The target is a bacterial protein of the HIT (histidine triad) family, with this sequence: MSERGCVMCGKYAAPGPLLIAELATARAYLHEDQFFPGYVLFVLRRHATELYGLPASERATHLEEMSRVAEAIARVFQPVKMNYELLGNQVPHIHWHLVPRLSTDPALRQPVWRVDHVPVALDPAPARERVEAIRRALGALG

The site combines an aromatic and aliphatic patch (F36, Y39, V112, W113), a stretch of mixed charged and nonpolar residues from R114 to P119, and a loop from G88 to V91, with H31 and D33 nearby.

The starting design is an 82-residue minibinder: QSKYLKLSDKELKKLFKELWKEYKKSEKGFIEEEEVLRVFNSAVKHYVEKNKGKKLKSKKQTVKDIVKEFLQFLKAKESPMI

In silico complex, binder last:
């Protein structure tokens, strides 16, 4: 199910070099800004806007998949902490920001949004390496 | 921060007011003025640090570069809040 004008139904429903995985309920993409190494967008396939509005079985599967992707990211990047964000005030289609906070993070004790920074866009080859590393880690979790 | 630029504090305040006005008019502008100002100040600080020890550029080029820095910082600020 899709919604016209929704960026998650368009851009984040298509294959591309940043696509890590297509799972039963969602797709995982490496975020374009890698200032936080391993930052991933985890995007629900259906155009739905609230967790409590999902059928119970879909919600359970979605949360399990989100947790597995976060674990895969953590195995690759070894963060001090994963940050999990589900907001949607601007883009209501359910999507998670999965942000590894590494020991090298300049403001580790602050929310991600308190870290002013210039975006870090990776060249295609390094970006592909991160995508493949997370994908392999996700596959190894079974 | 202004002392390392060809722009006065007054000129920087004017530039911010113009950028805030444009941001506020945007369909996607959702960050409060205080935070947008903080982003602007971070961009100016970053610009100064990046160009420390280099010959000062014209006012026109400096404004252009600061606006570019600001837009990059703003995008990075907004993206995880969407």

All structures and outcomes here are computed rather than measured, with each mutation's effect inferred from the predicted interface.

The first mutant is P80->M, in binder helix 3, where proline rests against target V112 and W113. Introduced into this binder, it is a predicted improvement for binding. Methionine keeps those contacts and also reaches target F36 and Y39, so the longer, flexible chain probably fills the hydrophobic patch better. Although binder R38 loses its salt bridge to target D116 and binder H46 eases away from target V118, this becomes the running best.

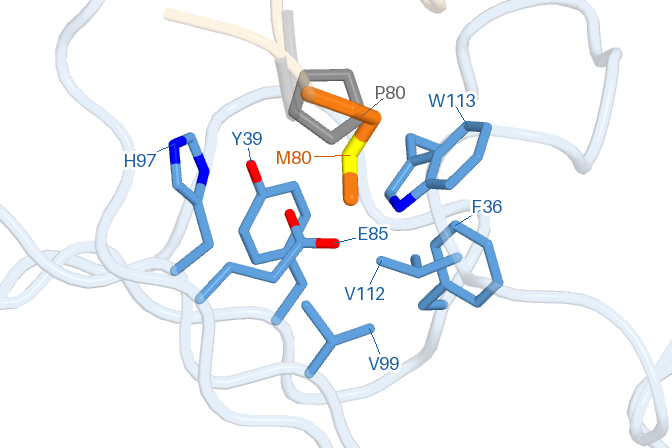
P80->M, with the old side chain in gray, the new in orange, and target residues including F36, Y39, V112 and W113 in blue. Dashes in these pictures mark polar contacts in a single prediction; a bond that most other predictions lack is treated as absent in the text.

K28->H alters a binder loop residue with no stable target contact. In this model, it appears to leave the binder no better or worse at binding. Histidine finds no lasting partner either, and K28 stays.

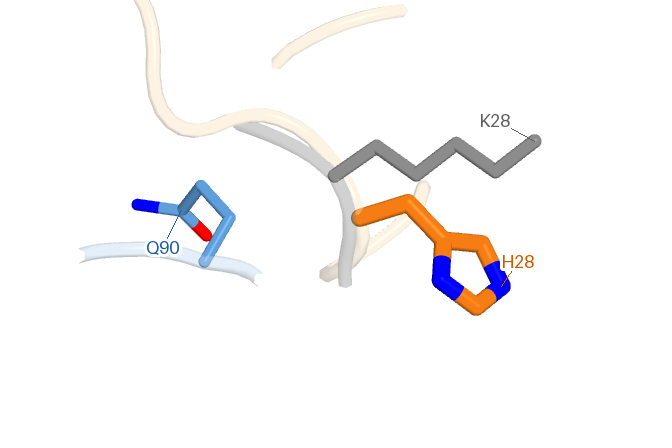
K28->H, shown with target Q90.

The binder is next changed by M80->W, replacing the methionine that lies against target F36, Y39, V112 and W113. What follows for predicted binding is impairment. The mutant cannot be placed reliably on the target, so its contacts are unknown. The rigid indole may be too bulky for this patch, and M80 stays.

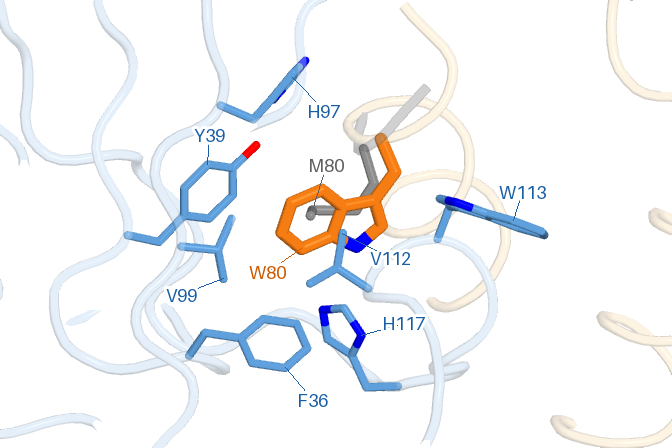
M80->W among target residues including F36, Y39, V112 and W113.

F30->G + H46->T + S79->M changes a loop residue touching target Q90, a helix 2 residue grazing target V118, and a helix 3 residue hydrogen-bonded to target H31. Relative to the running best, the mutant is predicted to bind about the same. G30 and T46 make no stable contact, while M79 meets target H31, D33 and P119, and binder K75 also reaches P119. Binder E35, M80 and I82 lose their links to target R114, W113 and G88, respectively. Gains and losses may cancel, and none of the mutations is kept.

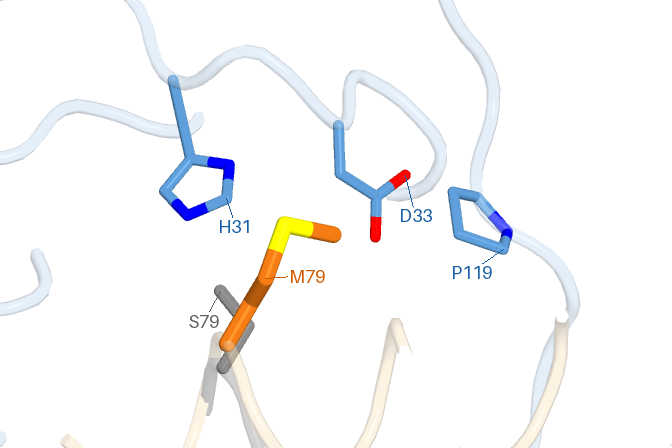
S79->M with target H31, D33 and P119.

A76->E replaces a small helix 3 residue tucked against target H117 and P119. As far as predicted binding goes, it is strongly detrimental. No reliable bound arrangement emerges. The space probably cannot hold a longer side chain, and nearby target D33 may repel the charge. A76 stays.

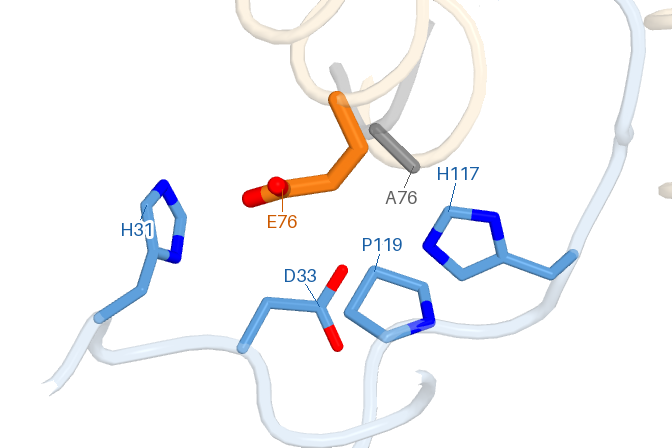
A76->E with target H31, D33, H117 and P119.

V39->H falls in helix 2, where valine just brushes target D116. Introduced into this binder, it is a predicted setback and is dropped. Histidine makes the same marginal contact. Binder R38 regains its salt bridge to D116, but binder S42 no longer packs there and binder E35 loses its pairing with target R114, suggesting that the ring disturbs its neighbours.

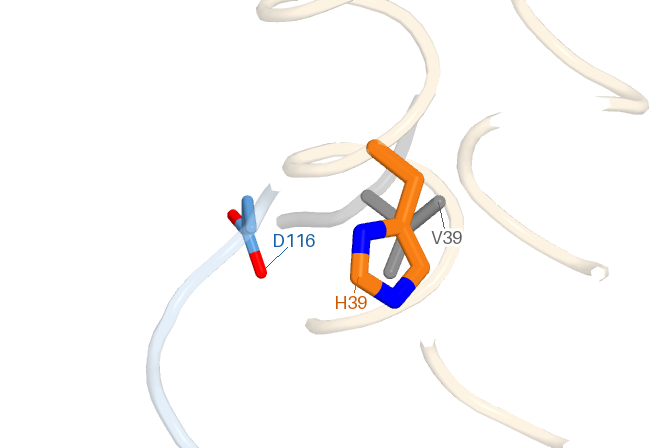
V39->H beside target D116.

A76->D puts a shorter acid in place of the alanine against target H117 and P119. In this model, it appears to leave the binder far worse at binding, again without a dependable placement. Shortening the acid is no remedy, and crowding, buried charge or aspartate's poor fit to helices could each contribute. Alanine is retained.

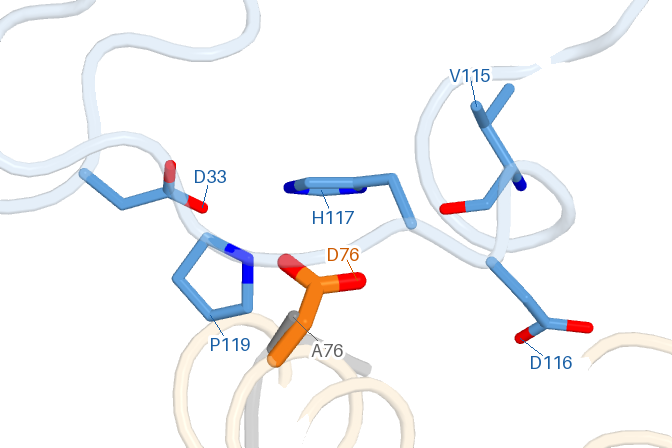
A76->D with target D33, V115, D116, H117 and P119.

The binder is changed by Q1->V at its N-terminus, which has no lasting contact with the target. The computed result is no net effect on binding. Valine also stays clear of the interface and is not kept.

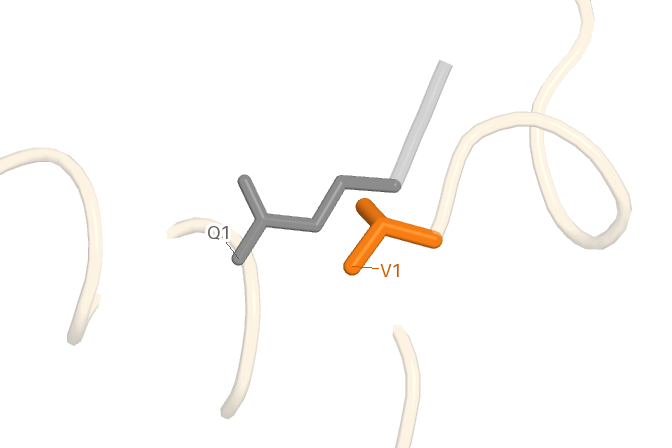
Q1->V, with no target residue near enough to draw.

F73->M changes a helix 3 residue lying along target D116, H117 and V118. Relative to the running best, it is predicted to bind better, and it is carried forward. Methionine keeps H117 and V118 but leaves D116, while binder M80 loses contact with target W113. A slimmer chain may suit the space beside the charged D116, though the contacts alone do not explain the gain.

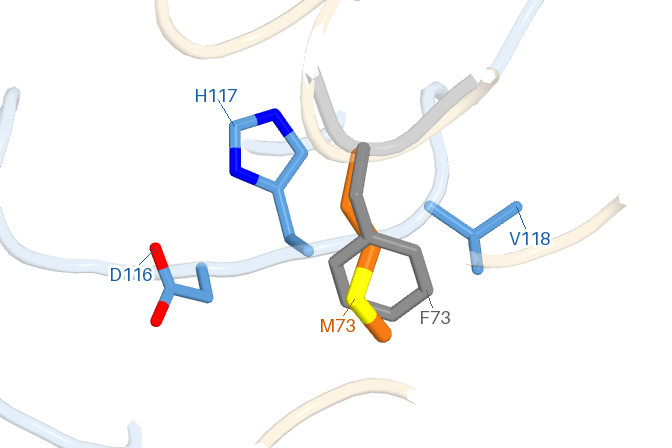
F73->M with target D116, H117 and V118.

S79->E replaces the serine hydrogen-bonded to target H31. As far as modelled binding goes, it is neutral. Glutamate only skims target H31, Y39 and H97, which suggests that the hydrogen bond is dispensable. The running best is unchanged.

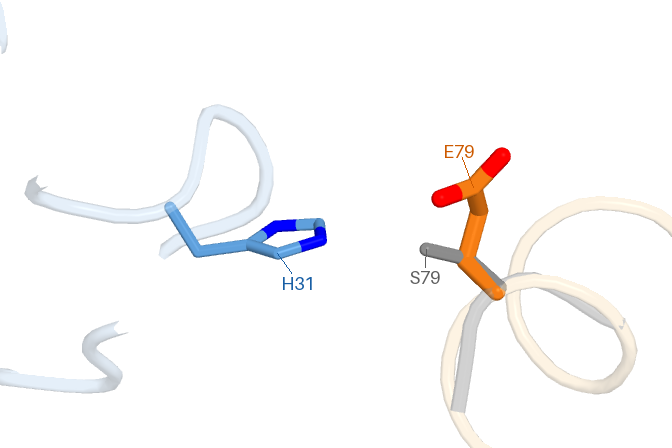
S79->E beside target H31.

Q1->S + H46->Y + S79->E alters the free N-terminus, the histidine grazing target V118 and the serine bonded to target H31. Introduced together, these are a predicted improvement for binding, and all are kept. S1 has no stable contact, E79 again touches only lightly, and Y46 settles against V118. Better cover of that valine is a plausible reason, since S79->E alone is neutral, but no mutant isolates H46->Y and the gain belongs to the set.

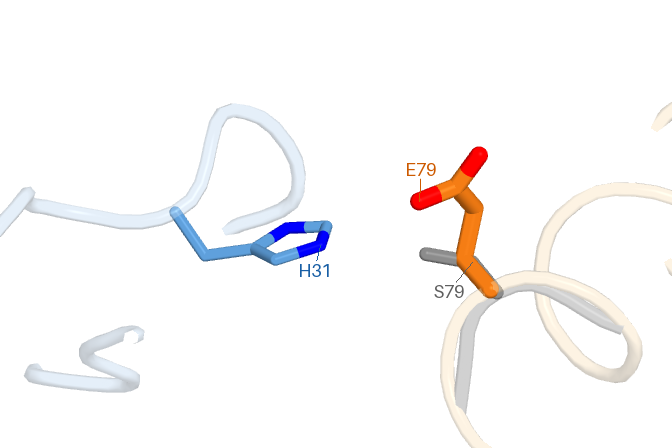
S79->E in the combined mutant, with target H31.

E69->I changes a helix 3 glutamate that has no steady partner on the target. In this model, it appears to leave the binder better at binding, and it joins the running best. Isoleucine lightly touches target V118, and binder E35 no longer sits close to the like-charged target D116. The gain may come from more nonpolar surroundings for V118 or from less repulsion, as the new contact itself is slight.

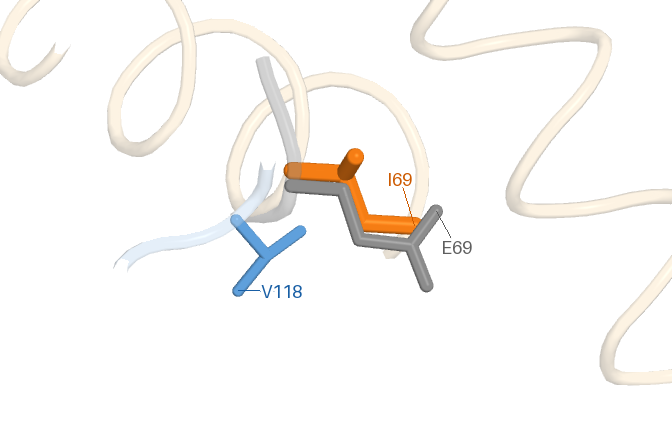
E69->I with target V118.

The binder is changed by M80->Y, where methionine in the running best again contacts target W113 along with F36, Y39 and V112. The expected consequence is impaired binding, so M80 stays. Tyrosine keeps all these partners and adds target H117, so lost contact is not the explanation. Taken with tryptophan, the result suggests that this patch accommodates a flexible chain better than a large ring.

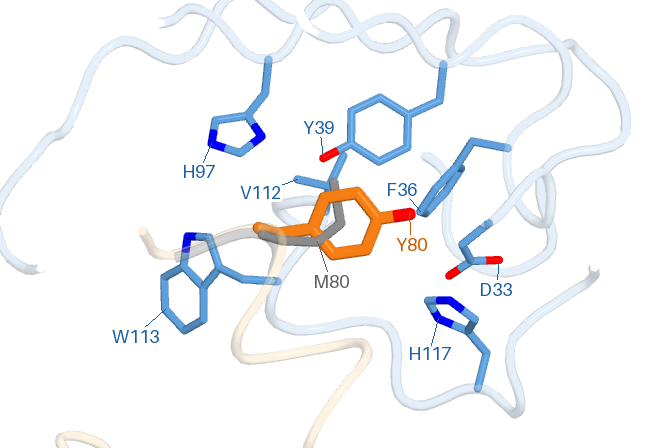
M80->Y among target residues including F36, Y39, V112, W113 and H117.

Y46->F removes the hydroxyl from the ring resting on target V118. Relative to the running best, it is predicted to bind about the same. Phenylalanine holds that contact, and binder I82 gains one with target H95. The ring therefore seems to matter more than the hydroxyl. Y46 remains.

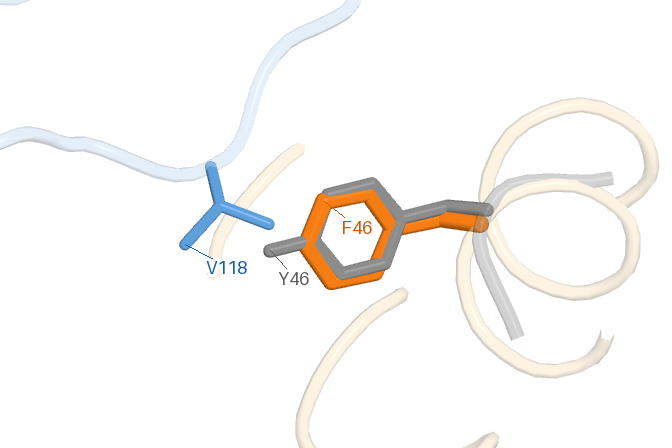
Y46->F beside target V118.

E35->L + Y46->Q + K77->E changes the helix 2 glutamate paired with target R114, the tyrosine on target V118, and the helix 3 lysine that pairs with target D116 and hydrogen-bonds to the target W113 backbone. For predicted binding, the combination is detrimental, and it is dropped. L35 has no stable contact, Q46 hardly reaches V118, and E77 puts a negative charge beside D116. Binder R38 picks up D116 and the W113 backbone, and binder Q72 meets V118, but binder M80 loses target F36. Broken charge pairs and thinner packing probably outweigh the new contacts, though no single mutation can be blamed.

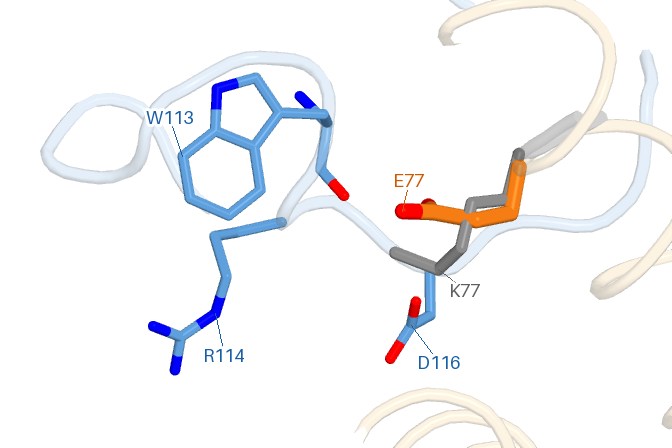
K77->E with target W113, R114 and D116.

A76->N puts an uncharged amide in place of the alanine against target H117 and P119. Introduced into this binder, it is a large predicted setback and is not kept. Asparagine retains that packing and adds hydrogen bonds to target D33 and the H117 backbone, while binder M81 meets target W113. However, binder M73 leaves target V118 and binder I82 loses its backbone hydrogen bond to target V91. Since both acids also fare badly here, size or polarity is a likelier common cause than charge alone.

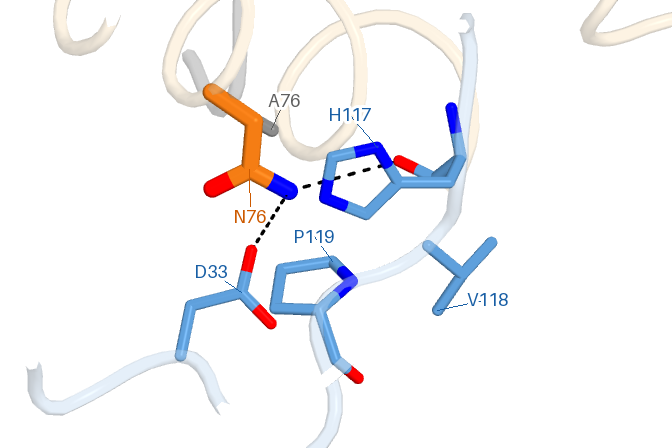
A76->N with target D33, H117, V118 and P119.

The best design overall carries Q1->S + H46->Y + E69->I + F73->M + S79->E + P80->M. Its interface is confidently modelled, and it is predicted to bind far better than the start. Its sequence is: SSKYLKLSDKELKKLFKELWKEYKKSEKGFIEEEEVLRVFNSAVKYYVEKNKGKKLKSKKQTVKDIVKIFLQMLKAKEEMMI

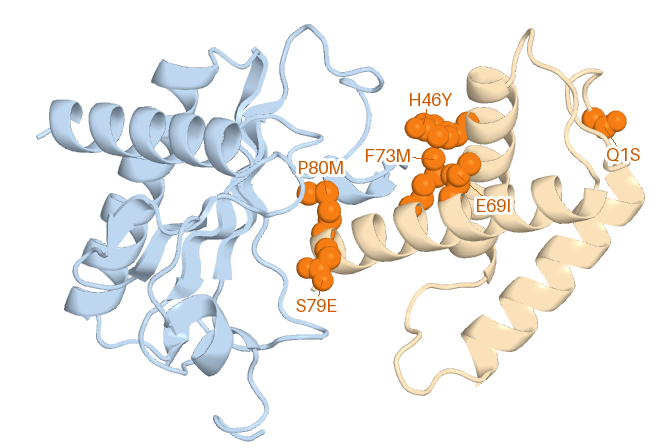
The final complex, with the target in pale blue, the binder in pale orange, and side chains that differ from the start as orange spheres.

Against this target, the predictions favor nonpolar side chains of well-matched size. Binder position 80 does best with flexible methionine against target F36, Y39, V112 and W113, and position 76 with small alanine against target H117 and P119. Around target V118, the favored set is methionine at binder position 73, isoleucine at 69, and tyrosine or phenylalanine at 46.

The best model also retains polar contacts that are not tested singly: binder E35 with target R114, binder S42 and K77 with target D116, and the binder I82 backbone with target G88 and V91. Binder positions 1, 28 and 79 tolerate the changes tried. The predictions argue against large aromatics at 80, larger polar or acidic residues at 76, histidine at 39 and, less certainly, an acid at 77 facing target D116. They give no reward for extra contacts as such, favoring side chains that fit without unsettling the rest of the interface.